The target is an M1 family aminopeptidase from Micrococcaceae.

Target sequence: MWLNEGWATYVEWLWAEHQGKATVAKQFTETVAELDGKNLWALDISNPGRDNLFAEQVYRRGAATLHALRARIGDAAFFAGAAEWLDRYANSSATTGDFEAVMEEASGQQLDAFFNDWLRKGDRPAMP

Starting nanobody (VHH) binder: QVQLVESGGGLVQAGGSLRLSCAASGRTSNILLMGWFRQAPGKERESVAAITWSGDRTHYADSVKGRFTISRDNSKNTVYLQMNSLKPEDTAVYYCAAGVIDLSGGFILFLYWGQGTQVTVSS

The predicted pose of the binder on its target:
Amino acid sequence: MWLNEGWATYVEWLWAEHQGKATVAKQFTETVAELDGKNLWALDISNPGRDNLFAEQVYRRGAATLHALRARIGDAAFFAGAAEWLDRYANSSATTGDFEAVMEEASGQQLDAFFNDWLRKGDRPAMP
Amino acid sequence: QVQLVESGGGLVQAGGSLRLSCAASGRTSNILLMGWFRQAPGKERESVAAITWSGDRTHYADSVKGRFTISRDNSKNTVYLQMNSLKPEDTAVYYCAAGVIDLSGGFILFLYWGQGTQVTVSS
């Protein structure tokens, strides 16, 4: 859920920036501010409930997680990992763990704590 | 390594409708976004509509909201632009474009483009 919808939202941010509208950085900052203001960091978005009232905020948090990952591991590793993930899991269900493994392979970094902080921990993560 | 072919352009009277098609082939797994652009004579190319590959989210230029609809087929290999209530101002060459993650690991929002299809709206 968070992964597919987070990617869809992040692509929308990239598109808006290409059009000369809101930058990705601005949309990230606004998303963080909304999550802070609504106290929505407590949600575990890796496994949200079926009747989630804040579905759009979960999607935007997913996009923020992807952008924070991009900042953490750099553009080259981020996009190489994303291309590999899309190729490997095209038209199939992929878990958060599958994505994490691909991104660790691409970056050479351990990302368990990052994904725990951004998806599951229930506290505001450290900003990149 | 993605090929895009547009079809469905033509001449239509103001108030009429047309449906453009864009068939994608090649390595389509890395397409994240498909878009329609248009360029009228003497003007800059402008975005018209876009659709995300994975989430069916849509975006429209203000000038076409409520009149144009972008959609995809079930195979996700073809994107459509349904154009209703056409105006002479909609006269342009319409281009399909694809945003992809390329093999070098960069994101190129609109790397691949079709050849364009002419839409002419007579008053």
């Amino acid at each position: 859920m968070w992964l597919n919808e987070g990617w869809a939202t992040y692509v929308e941010w990239l598109w808006a920036e290409h059009q000369g509208k809101a930058t990705v950085a601005k949309q990230f900052t606004e998303t963080v501010a909304e999550l802070d203001g609504k106290n929505l960091w407590a949600l575990d978005i890796s496994n949200p409930g079926r009747d989630n009232l804040f579905a759009e905020q979960v999607y935007r948090r997913g996009a923020a997680t992807l952008h924070a990952l991009r900042a953490r591991i750099g553009d080259a590793a981020f996009f190489a990992g994303a291309a590999e993930w899309l190729d490997r899991y095209a038209n199939s269900s992929a878990t958060t763990g599958d994505f994490e493994a691909v991104m660790e392979e691409a970056s050479g970094q351990q990302l368990d704590a990052f994904f725990n902080d951004w998806l599951r921990k229930g506290d505001r993560p450290a900003m990149p | 390594q993605v090929q895009l072919v547009e079809s469905g352009g033509g001449l239509v009277q103001a108030g009429g409708s047309l449906r453009l098609s864009c068939a994608a082939s090649g390595r389509t797994s890395n397409i994240l976004l498909m878009g329609w652009f248009r360029q009228a004579p003497g003007k800059e190319r402008e975005s018209v509509a876009a659709i995300t590959w994975s989430g069916d989210r849509t975006h429209y230029a203000d000038s076409v909201k409520g009149r144009f609809t972008i959609s995809r087929d079930n195979s996700k290999n073809t994107v459509y632009l349904q154009m209703n209530s056409l105006k002479p101002e909609d006269t342009a060459v319409y281009y399909c474009a694809a945003g992809v993650i390329d093999l070098s690991g960069g994101f190129i929002l609109f790397l691949y483009w079709g050849q364009g299809t002419q839409v002419t709206v007579s008053s």

All structures here are computed models, and the binding outcomes are predictions drawn from them, not measurements.

## H59→Y

What happens when binder H59, in CDR2, becomes tyrosine?

Prediction: The candidate ranks far worse than the starting sequence and cannot be placed reliably on the target. Histidine hydrogen-bonds to target E12 and rests against E12 and W15; the longer tyrosine probably cannot match that geometry.

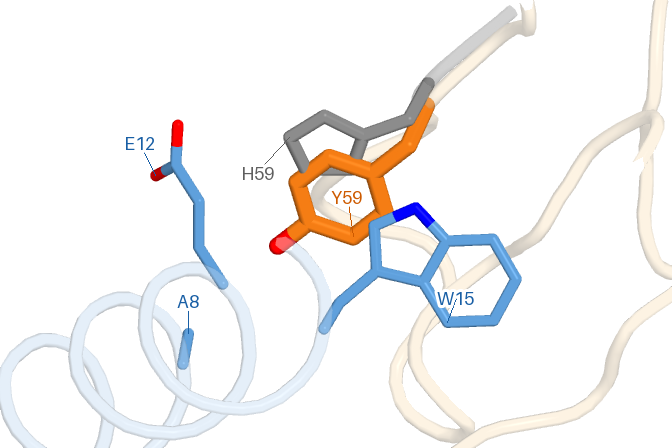
H59→Y, with the old side chain gray, the new one orange, and target A8, E12 and W15 blue. The close-ups each come from a single predicted structure, whose polar contacts are dashed; the text counts only contacts that most of the models share.

## D102→W

Binder D102, in CDR3, has no consistent target contact. How does tryptophan fare there?

Prediction: It scores far below the parent sequence, the best design so far, and its binding mode is uncertain. No lost contact explains this, though the bulky ring might disturb the loop.

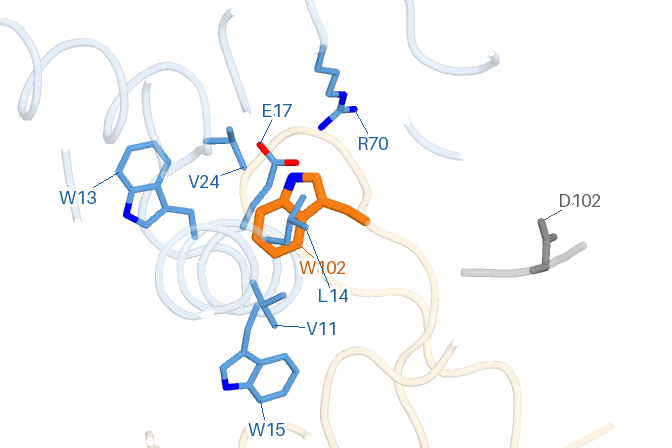
D102→W overlaid on the parent's pose, with target V11, W13, L14, W15, E17, V24 and R70.

## L33→I

Does swapping leucine for its isomer at binder position 33, in CDR1, matter?

Prediction: The ranking hardly moves, so leucine stays. Both side chains lie against target V11 and W15, apparently offering equivalent hydrophobic surface.

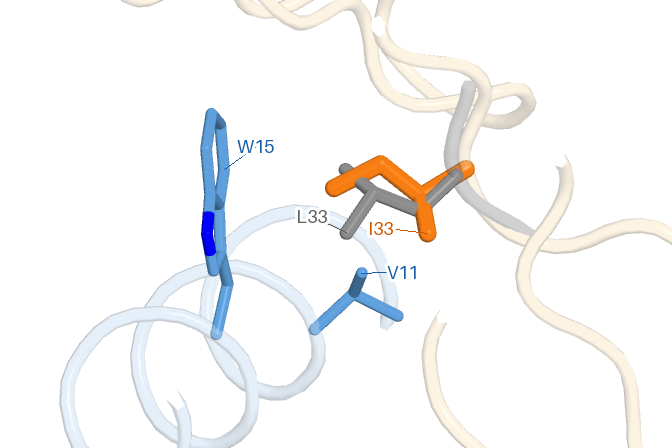
L33→I beside target V11 and W15.

## F110→K

What if lysine replaces F110 in the binder's CDR3?

Prediction: This ranks far worse, with no dependable placement. Phenylalanine sits against target W15, and a flexible, charged side chain is probably a poor partner for that ring here.

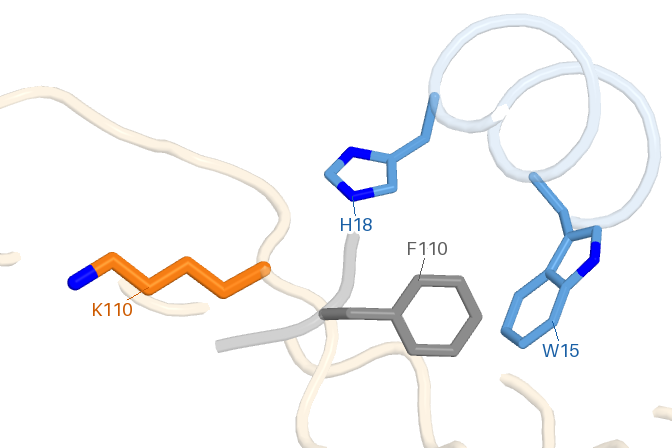
F110→K with target W15 and H18.

## R27→S

How does the binder respond to serine in place of R27 in CDR1?

Prediction: The candidate scores far below the parent sequence, and its docking is unresolved. Serine cannot reproduce arginine's salt bridge to target D87, which may be an important anchor in this parent.

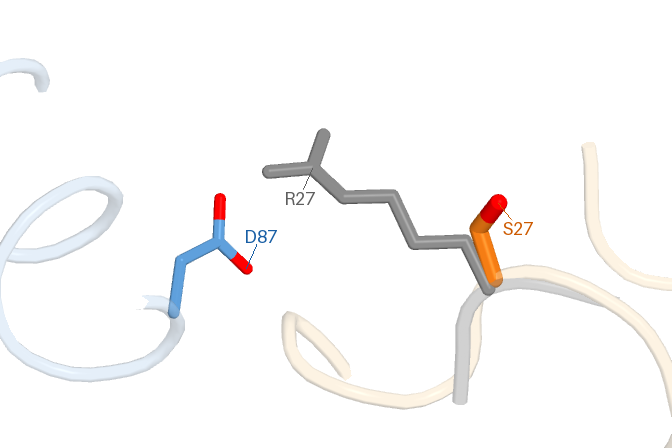
R27→S overlaid on the parent's pose, near target D87.

## A50→P

What does proline do at binder A50, in CDR2?

Prediction: It ranks far worse, leaving no trustworthy model of the complex. Alanine tucks against target W15. Proline restricts the backbone and removes an amide hydrogen, so it may distort the strand behind that contact.

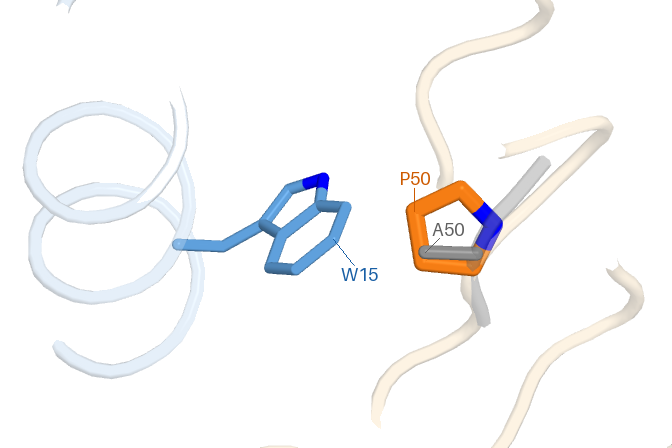
A50→P next to target W15.

## S54→I

Suppose binder S54, in CDR2, becomes isoleucine. What follows?

Prediction: The candidate ranks better and becomes the parent sequence. Serine only grazes target N4 and A8, whereas isoleucine settles against N4, W7 and W85. Its branched hydrocarbon probably suits those aromatic rings. Binder T52 also gains contact with target V11.

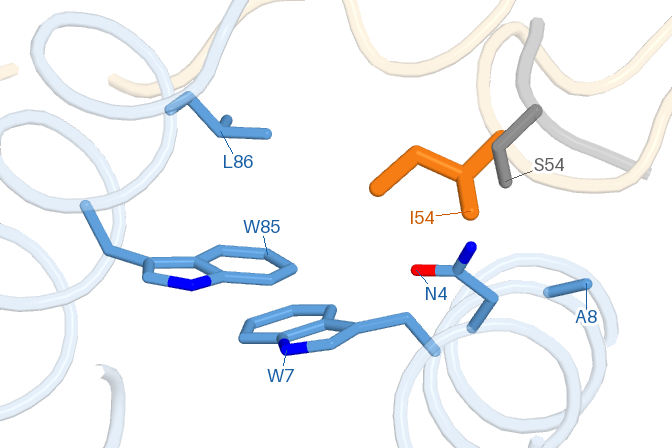
S54→I among target N4, W7, A8, W85 and L86.

## I54→N

How does asparagine compare with the binder's new I54?

Prediction: It scores below the parent sequence, so isoleucine remains. Like serine, asparagine merely brushes target N4 and A8, suggesting that this site prefers nonpolar bulk. Binder W53 gains contact with target W7, but binder D56 comes near target E5, where like charges may repel.

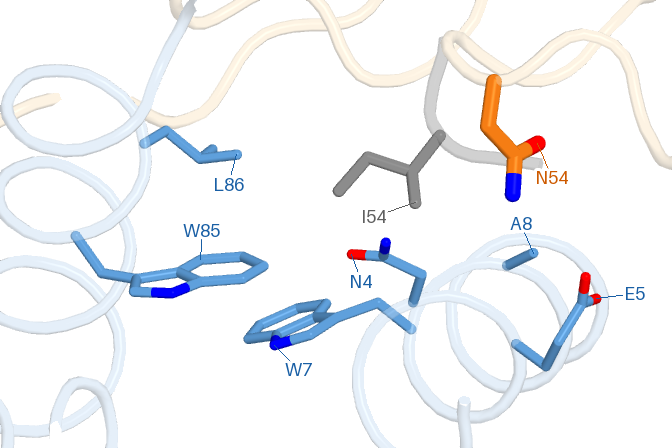
I54→N with target N4, E5, W7, A8, W85 and L86.

## I101→L

What comes of exchanging binder I101, in CDR3, for leucine?

Prediction: The two rank about equally, and the substitution is not kept. Leucine retains the contacts with target F79, A82 and A83 and also reaches L86, to no evident benefit.

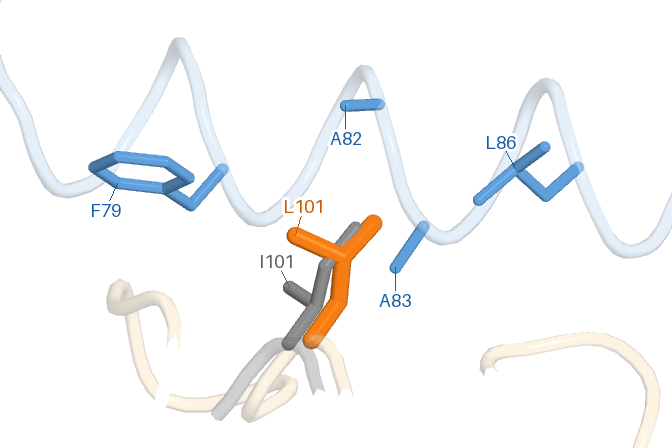
I101→L beside target F79, A82, A83 and L86.

## I101→V

And what if binder I101 shrinks to valine?

Prediction: The candidate scores about level with the parent sequence, which keeps I101. Valine loses target A82 but holds F79 and A83. This patch seems to tolerate several aliphatic shapes.

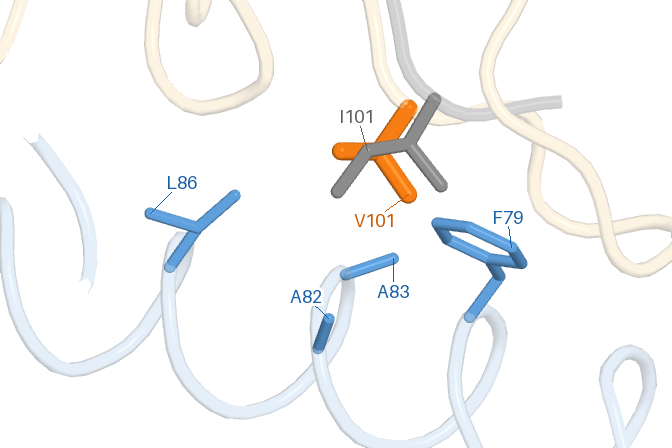
I101→V beside target F79, A82, A83 and L86.

## L103→V

Does shortening binder L103, in CDR3, to valine change anything?

Prediction: The ranking is essentially unchanged, and leucine stays. It only skims target A83, while valine makes no lasting contact, so there is probably little to lose.

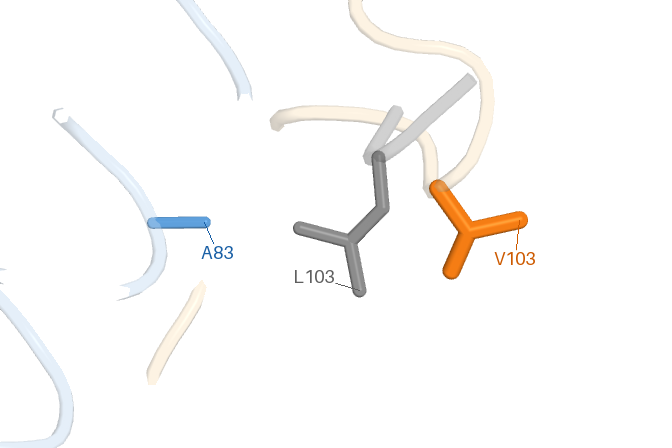
L103→V near target A83.

## L33→V

How does the same shortening play out at binder L33?

Prediction: Valine ranks worse and is set aside. It loses target W15 and scarcely reaches V11. Since leucine and isoleucine each engage both, side-chain reach is the likely difference.

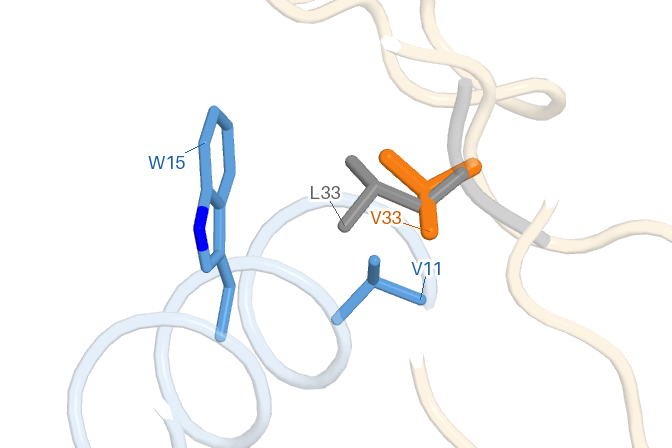
L33→V with target V11 and W15.

## L32→Y

What is the effect of tyrosine at the neighboring binder residue, L32?

Prediction: It scores far below the parent sequence, with no convincing bound arrangement. Leucine fits against target V11, where a larger, rigid ring with a polar tip may lack room.

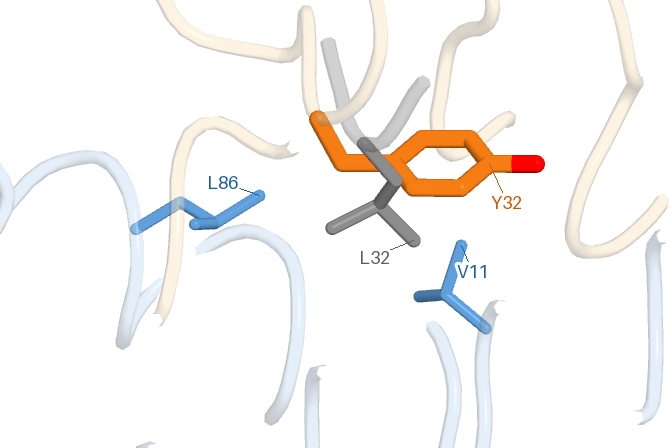
L32→Y with target V11 and L86.

## N30→R

Where does the candidate land if binder N30, in CDR1, becomes arginine?

Prediction: It scores above the parent sequence, and R30 is carried forward. Asparagine makes only glancing contact with target A83 and D87. Arginine lies along both and forms a salt bridge with D87, so its length and positive charge plausibly both help.

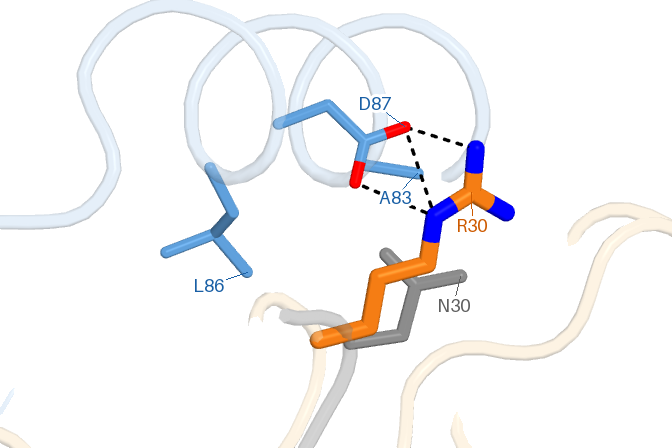
N30→R near target A83, L86 and D87.

## G99→F

Binder G99, in CDR3, makes no persistent target contact. What happens with phenylalanine there?

Prediction: The candidate ranks better, and F99 joins the parent sequence. The ring nestles against target L14, W15 and H18, probably burying more nonpolar surface.

Other contacts shift too. Binder L103 meets target F79, and binder I108 meets target D75 and F79. Meanwhile, binder R27 loses its salt bridge to target D87, and binder L32 and S47 part from target L86 and W15, respectively. The gain may reflect this whole rearrangement.

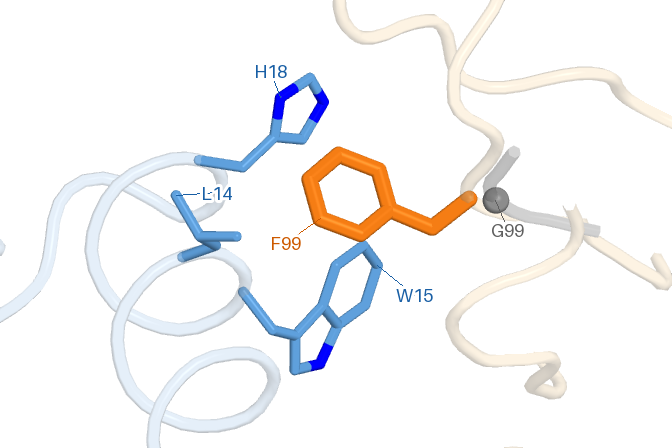
G99→F with target L14, W15 and H18.

## I108→Y

How does tyrosine fare in place of binder I108, in CDR3?

Prediction: It ranks about the same, so isoleucine is retained. Tyrosine keeps the contacts with target D75 and F79 and adds A76, but the extra surface appears to contribute little.

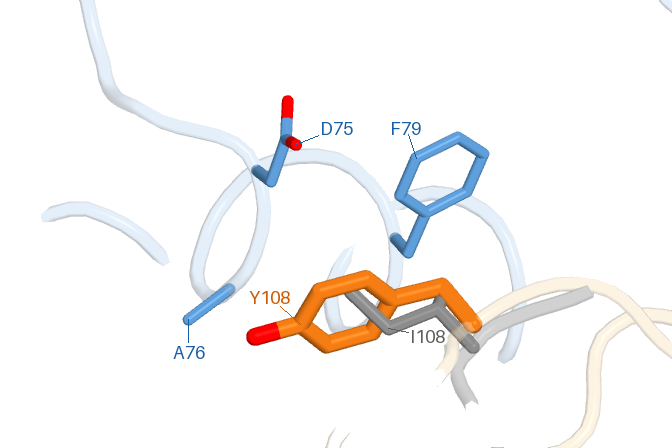
I108→Y beside target D75, A76 and F79.

## The resulting design

The best design combines S54→I, N30→R and G99→F. It ranks far better than the starting nanobody, and its interface is predicted with confidence.

Final sequence: QVQLVESGGGLVQAGGSLRLSCAASGRTSRILLMGWFRQAPGKERESVAAITWIGDRTHYADSVKGRFTISRDNSKNTVYLQMNSLKPEDTAVYYCAAFVIDLSGGFILFLYWGQGTQVTVSS

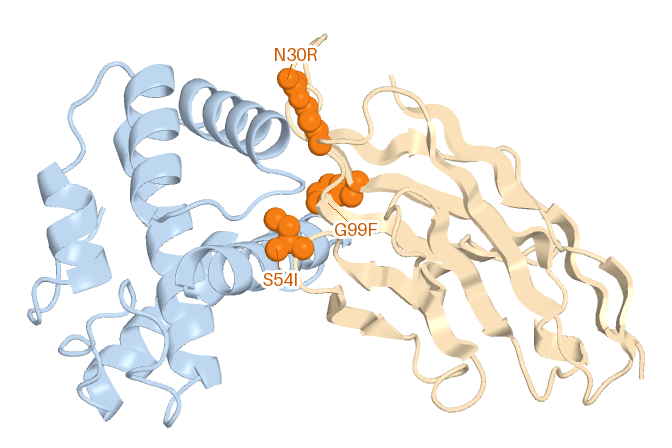
The final complex, with the target pale blue, the binder pale orange, and side chains that differ from the start as orange spheres.

## What this target wants

The predictions favor hydrophobic cover over the target helix bearing V11, L14, W15 and H18. On the binder, that means leucine at 32, leucine or isoleucine at 33, and phenylalanine at 99, joined in the final model by F37, T52 and L111. They also favor isoleucine at binder position 54, against target W7 and W85. Binder position 101, facing target F79 and A83, accepts isoleucine, leucine or valine.

The target's acidic residues are best met by positive charges and hydrogen-bond donors. Binder S29 and R30 engage target D87, binder H59 bonds to target E12, and binder R57, never varied, forms modeled salt bridges with target E5 and E12.

The predictions disfavor small polar residues at binder position 54 and valine at 33. They weigh heavily against tyrosine at 32 or 59, proline at 50 and tryptophan at 102. Binder R27 and F110 are also safest kept: neither is among the final contacts, but serine at 27 and lysine at 110 each rank far worse in the starting design.